The starting design is a nanobody (VHH) that sits across a helix and a neighbouring strand of a putative redox protein from Bacillaceae. Its CDR2 and the adjoining framework pair with the strand through backbone hydrogen bonds, while all three CDRs touch the helix. All structures and binding effects described here are computed, and experiments might show otherwise.

Target sequence: MLFKFKEEGIRVEVEYGILDISEDPYHGYKPEHLLVASIAGSSAKEFTDLLELHHTHVDDFFIRTEVKKDPKDDHKMTKIKLHFVVKGRNLNIDKLYRLLEQARQRCMISRALENSVEIDETLEIVSLR

Starting nanobody: DVQLVESGGGLVQAGGSLRLSCAASGFTLSKYPMYWGRQAPGKGREWVSGIFPGKVGRAYASSVKGRFTISRDNAKNTLYLQMNNLKPEDTALYYCARSDYIDDDTSYYYWGQGTQVTVSS

Modelled complex:
Amino acid sequence: MLFKFKEEGIRVEVEYGILDISEDPYHGYKPEHLLVASIAGSSAKEFTDLLELHHTHVDDFFIRTEVKKDPKDDHKMTKIKLHFVVKGRNLNIDKLYRLLEQARQRCMISRALENSVEIDETLEIVSLR
Amino acid sequence: DVQLVESGGGLVQAGGSLRLSCAASGFTLSKYPMYWGRQAPGKGREWVSGIFPGKVGRAYASSVKGRFTISRDNAKNTLYLQMNNLKPEDTALYYCARSDYIDDDTSYYYWGQGTQVTVSS
């Protein structure tokens, strides 16, 4: 990847398109948001793949995130929380937990960071009917 | 022998709080997925919350999220459910459970006898 400096940030061209990165939201995506998005996106892909592999139907899911920082250590990121909300009918919480745990183990991005940033995952189930 | 003994139930007014306890014996509680479930009169069992041994920490039913908190004390081998802002719809027999994984579609559960929570309007 080649990152080129711009007046209000930095730019890279990837297969999907142009990605502008900046601390100013009018000039690009914030680095912190890109880090969290990579973790959440990778986790979601692994979870979706496992749901399909194990023939587990869900109607929808989404991930809420929260970042914790240490103000005494220059606002170093210390924890990233991923809250999975899974919607469906007749959901088996024990199966969903186990698949999410396996997805965590398969997420290379989360594993790369786990000794530096605590990554907490939680699960919420919304029963449709 | 695996034993689960719930306590802390009672009668409480709507908006009130209760803390349920589940004393576990015969196994190390932190090594197993542990759950709180409930059963209202004339209804089937519904799960409420779970706490897990791995990296996925906790789960909640949407109906209790933000009001109930599951926790455990490993030194006391005890599971807890802190219930805040209780509603009449929370009236049920509450029980804890240990899950043993069998296969992709099946887990075996050890259940406690339960503790009654009654929420008056």
């Amino acid at each position: 990847m080649l990152f080129k400096f711009k007046e209000e940030g930095i730019r890279v061209e990837v297969e999907y398109g142009i990605l502008d990165i900046s601390e100013d939201p009018y000039h690009g995506y914030k680095p912190e948001h890109l880090l969290v998005a990579s973790i959440a996106g990778s986790s979601a892909k692994e979870f979706t793949d496992l749901l399909e592999l194990h023939h587990t139907h869900v109607d929808d899911f989404f991930i809420r995130t929260e970042v914790k920082k240490d103000p005494k250590d220059d606002h170093k990121m210390t924890k990233i929380k991923l809250h999975f909300v899974v919607k469906g009918r007749n959901l088996n919480i024990d199966k969903l937990y186990r698949l999410l745990e396996q997805a965590r183990q398969r997420c290379m991005i989360s594993r790369a960071l786990e000794n530096s940033v605590e990554i907490d995952e939680t699960l919420e189930i919304v029963s449709l009917r | 022998d695996v034993q689960l003994v719930e306590s802390g139930g009672g009668l409480v007014q709507a908006g009130g709080s209760l803390r349920l306890s589940c004393a576990a014996s015969g196994f190390t509680l932190s090594k197993y997925p542990m759950y709180w479930g409930r059963q209202a009169p004339g209804k089937g069992r519904e799960w409420v919350s779970g706490i897990f041994p791995g990296k996925v920490g906790r789960a909640y039913a949407s109906s209790v999220k933000g009001r109930f908190t599951i926790s455990r004390d490993n030194a006391k081998n005890t599971l807890y459910l802190q219930m805040n802002n209780l509603k009449p719809e929370d009236t049920a027999l509450y029980y804890c459970a240990r899950s043993d994984y069998i296969d992709d579609d099946t887990s075996y559960y050890y259940w406690g006898q339960g503790t009654q929570v009654t929420v008056s309007s």

Residues are numbered sequentially along each chain, not by an antibody scheme. Every change is made in the binder, and each candidate is compared with the current lead, initially the starting design.

The change p.Gly57Ser, in CDR2, is predicted to improve binding greatly. Glycine offers only a backbone hydrogen bond to target Glu121. Serine keeps it and adds side-chain hydrogen bonds to target Asp120 and the Glu121 backbone, while binder Lys55 also pairs with that backbone. The small hydroxyl group probably reinforces the strand pairing. This candidate becomes the current lead.

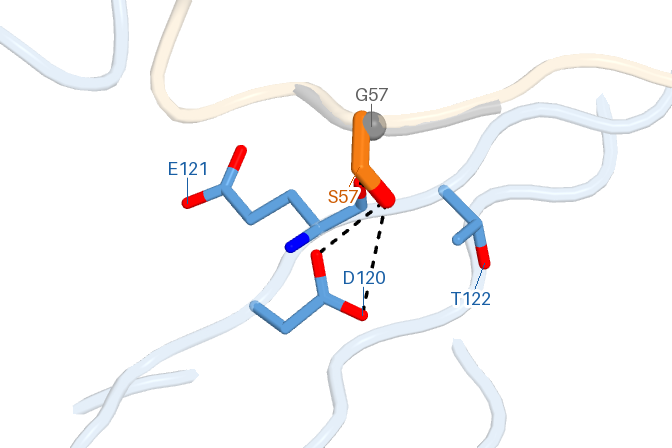
Close-up of p.Gly57Ser, with the old residue in gray, the new one in orange and target Asp120, Glu121 and Thr122 in blue. Throughout, dashed lines are the polar contacts of just the one model drawn; some don't hold up in repeat predictions, and the text doesn't count them.

With p.Asp105Pro, in CDR3, the candidate ranks far worse. Aspartate forms a salt bridge with target Lys95, whereas the proline variant cannot be placed reliably on the target. Loss of the charge or a constrained loop backbone could be responsible.

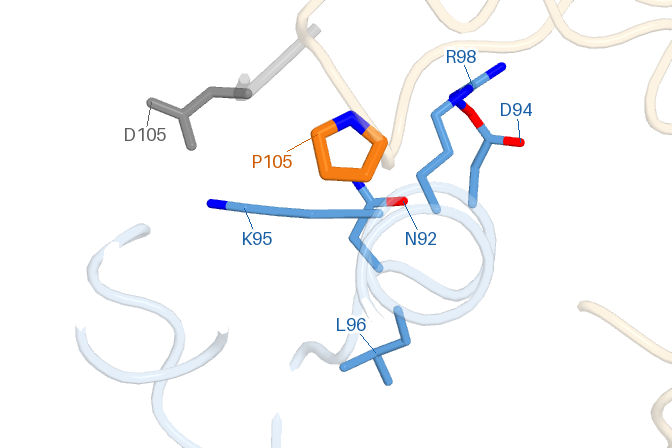
The p.Asp105Pro variant laid onto the earlier pose, beside target Asn92, Asp94, Lys95, Leu96 and Arg98.

In CDR2, p.Pro53Arg is expected to hurt considerably. Proline only grazes target Tyr97, yet the arginine variant yields no dependable binding arrangement. The proline may matter more for the shape of the loop than for direct contact.

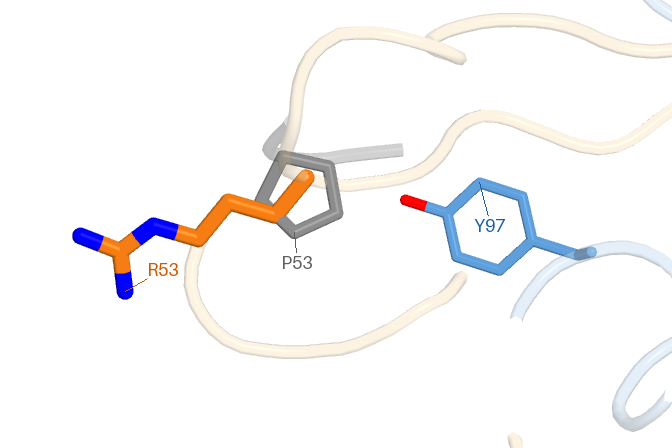
The site of p.Pro53Arg, with target Tyr97.

The CDR3 change p.Ser99His is predicted to impair binding severely. Serine hydrogen-bonds to target Asp94 and Arg98; histidine bonds to and rests against Asp94 alone. The salt bridge from binder Asp105 to target Lys95 also disappears, as does the packing of binder Tyr35 on Asp94, suggesting that the ring crowds its neighbours.

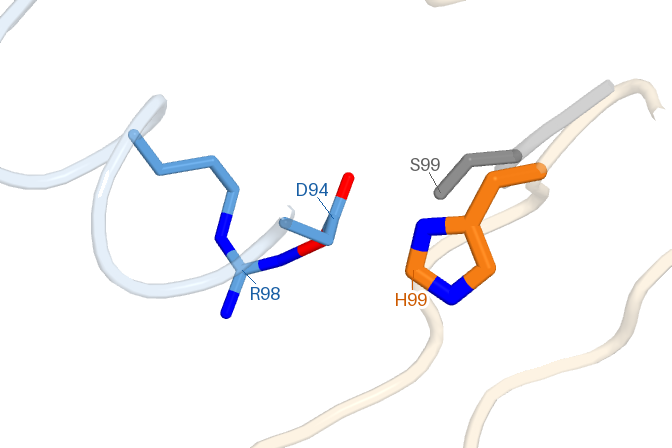
Target Asp94 and Arg98 around p.Ser99His.

A candidate carrying p.Tyr109Met, also in CDR3, ranks about the same as the current lead. Tyrosine brushes target Asn92 and Asp94, and methionine makes no lasting contact, so the aromatic ring appears to contribute little. The change is not kept.

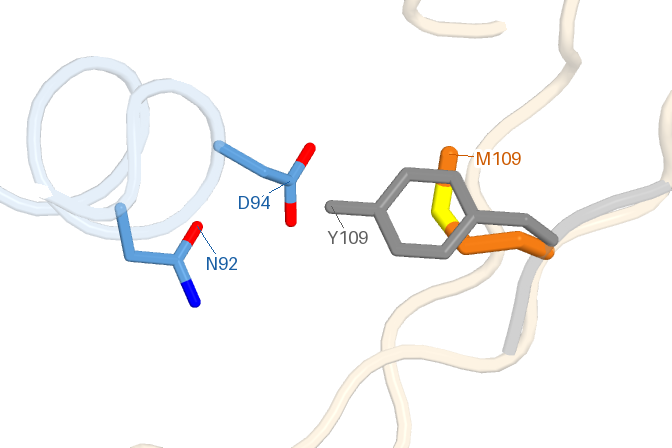
View of p.Tyr109Met with target Asn92 and Asp94.

Introducing p.Ser99Lys into CDR3 is expected to hurt. Lysine makes a salt bridge with target Asp94 but gives up serine's bond to Arg98. Although binder Tyr101 gains contacts with Asp94, binder Asp104, Asp105 and Ser107 lose their polar links to target His54, Lys95 and Asp94, respectively. As with histidine, a larger side chain seems to unsettle the surrounding network.

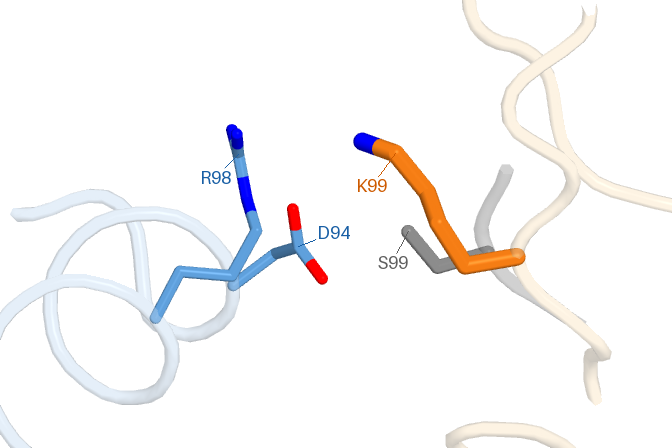
Close-up of p.Ser99Lys beside target Asp94 and Arg98.

In CDR1, p.Pro33Ile ranks far worse. Both residues lie against target Tyr97, but other contacts shift. New ones form around the target helix, while binder Ser57 loses its side-chain bonds to target Asp120 and Glu121, and binder Lys55 its backbone pairing. The branched side chain may tilt the nanobody away from the strand.

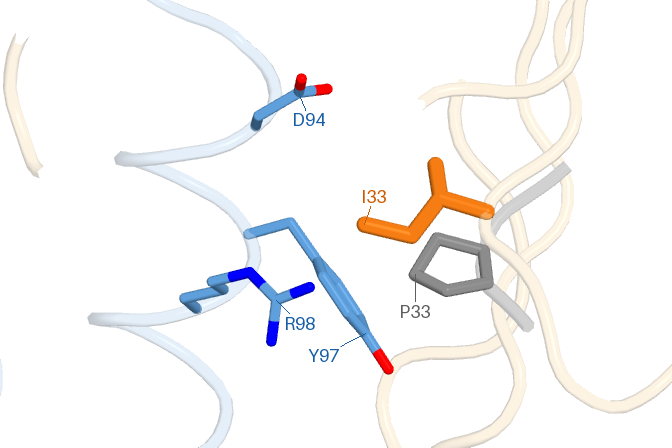
The site of p.Pro33Ile, with target Asp94, Tyr97 and Arg98.

The change p.Asp104Thr, in CDR3, is predicted to impair binding. Aspartate hydrogen-bonds to target His54, whereas threonine merely leans on it. New contacts between binder Tyr109 and target Asp94 apparently do not compensate, and the carboxylate seems the better partner for this histidine.

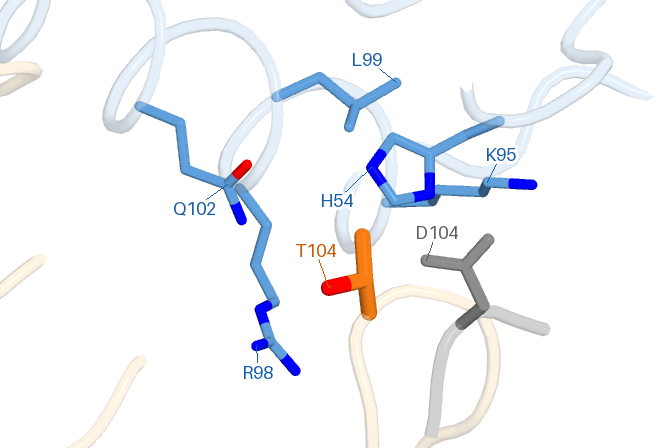
Target His54, Lys95, Arg98, Leu99 and Gln102 around p.Asp104Thr.

Placing p.Tyr109Arg in CDR3 is expected to hurt substantially. Tyrosine's glancing contact gives way to a salt bridge with target Asp94. However, binder Tyr35 stops packing against target Ile93, and the binder Ser57 side chain loses its bond to the target Glu121 backbone. Since methionine is tolerated here, the cost probably comes from arginine rearranging the interface rather than from removing tyrosine.

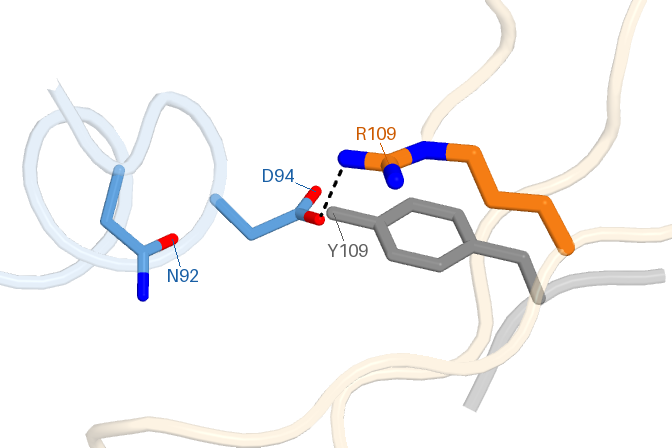
View of p.Tyr109Arg with target Asn92 and Asp94.

The candidate with p.Asp103Ser, another CDR3 change, ranks far worse. Aspartate has no persistent target partner, and serine gains a backbone hydrogen bond to target Asn92. Despite this and other gains, binder Tyr101 leaves target Arg98 and binder Asp104 loses its bond to target His54. Asp103 may therefore support the loop's conformation indirectly.

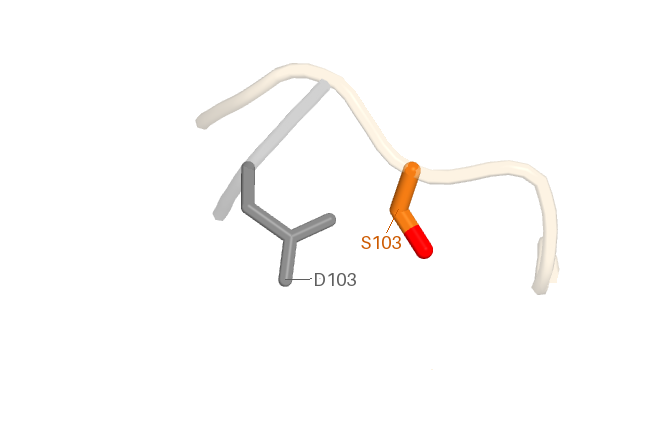
Close-up of p.Asp103Ser, with the old binder laid onto the new pose and no target residue near enough to draw.

In CDR2, p.Val56Glu is predicted to impair binding sharply. Valine nestles among target Tyr97, Leu100, Glu101 and Glu121, between helix and strand. No trustworthy placement emerges for the variant, but a carboxylate would plausibly be unwelcome in a partly nonpolar site flanked by glutamates.

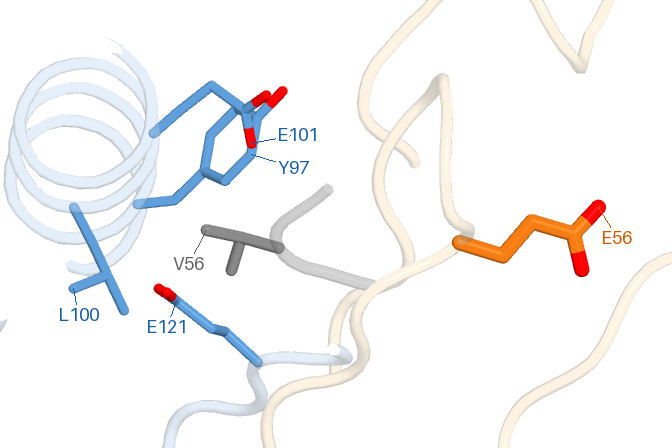
The p.Val56Glu variant laid onto the earlier pose, among target Tyr97, Leu100, Glu101 and Glu121.

With p.Pro53Leu, in CDR2, the candidate ranks worse. Leucine skims target Tyr97 just as proline does, so the contacts do not explain the result. Together with the arginine variant, it is consistent with a structural role for proline.

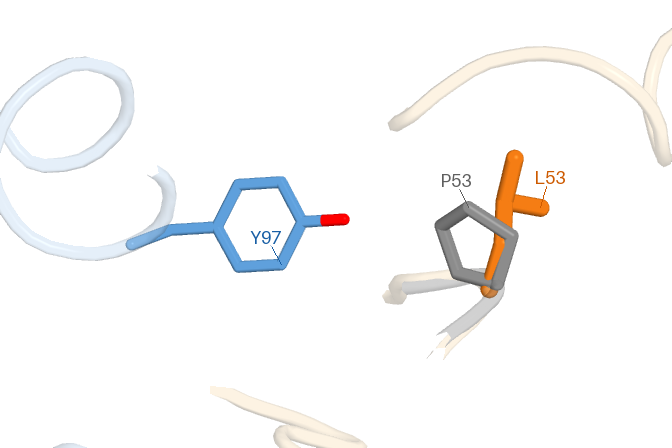
The site of p.Pro53Leu, with target Tyr97.

The CDR2 change p.Ser57His is expected to hurt greatly. Serine's hydrogen bonds to target Asp120 and Glu121 are replaced by faint contact, without even the backbone pairing that glycine makes. Binder Pro33 and Ala59 also lose their packing on target Tyr97 and Ile93, respectively. Histidine is probably too bulky to let the strands meet here.

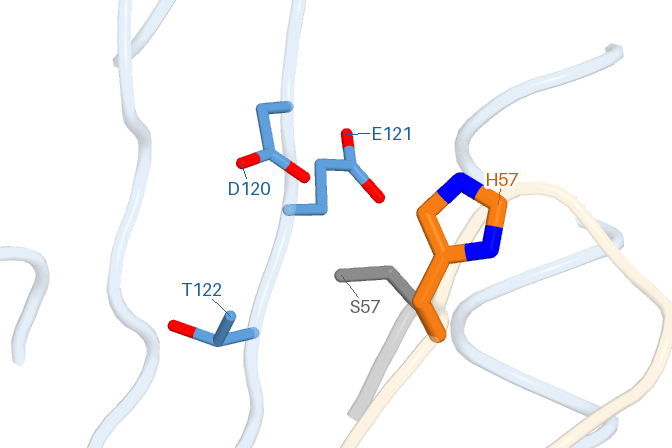
Target Asp120, Glu121 and Thr122 around p.Ser57His.

Introducing p.Lys55Pro into CDR2 is predicted to improve binding. Lysine lies against target Arg104, bringing positive charges together. Proline retains that packing and the backbone bond to target Glu121 without the charge. Backbone hydrogen bonds from binder positions 55 and 56 to target Glu101 are lost, but reduced repulsion, perhaps with a stiffer loop, seems to outweigh them. This candidate becomes the current lead.

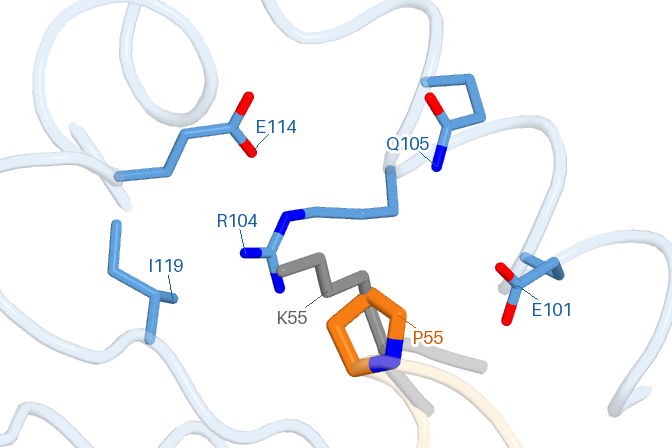
Close-up of p.Lys55Pro with target Glu101, Arg104, Gln105, Glu114 and Ile119.

In CDR1, p.Tyr35Arg ranks far worse. Tyrosine covers target Ile93 and Asp94 and hydrogen-bonds to the latter; arginine offers only a salt bridge to Asp94. Binder Pro33, Ser99 and Asp105 also lose contacts with target Tyr97, Arg98 and Lys95, respectively. A ring bearing a hydroxyl appears to suit this mixed surface better than a flexible cation.

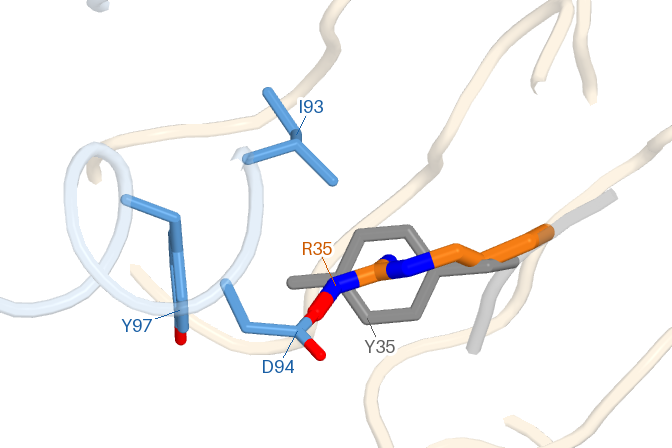
View of p.Tyr35Arg with target Ile93, Asp94 and Tyr97.

The best design overall carries p.Gly57Ser and p.Lys55Pro. It ranks far better than the starting design, and its interface is predicted with moderate confidence.

Final nanobody: DVQLVESGGGLVQAGGSLRLSCAASGFTLSKYPMYWGRQAPGKGREWVSGIFPGPVSRAYASSVKGRFTISRDNAKNTLYLQMNNLKPEDTALYYCARSDYIDDDTSYYYWGQGTQVTVSS

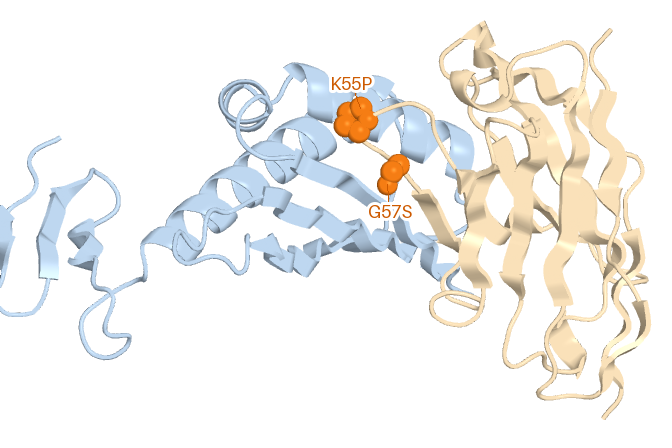
The whole final complex, with the target in pale blue, the binder in pale orange and side chains that differ from the start as orange spheres.

Against this target, the predictions favor a binder whose CDR2 and adjoining framework pair with the strand at target Glu121, Leu123 and Ile125. Binder position 57 does best with a small hydrogen-bonding side chain, position 56 with compact, nonpolar valine, and position 55 with uncharged proline beside target Arg104. Along the helix, they favor packing by binder Pro33 and Tyr35 and a small polar Ser99, with acidic Asp104 and Asp105 facing target His54 and Lys95. Binder Pro53 and Asp103 are worth retaining despite little direct contact.

The predictions disfavor bulk at binder positions 57 and 99, negative charge at 56 and proline at 105. They also disfavor reaching for target Asp94 with long basic side chains: at binder positions 35, 99 and 109 the salt bridge forms, but existing contacts are lost and the candidate ranks lower each time.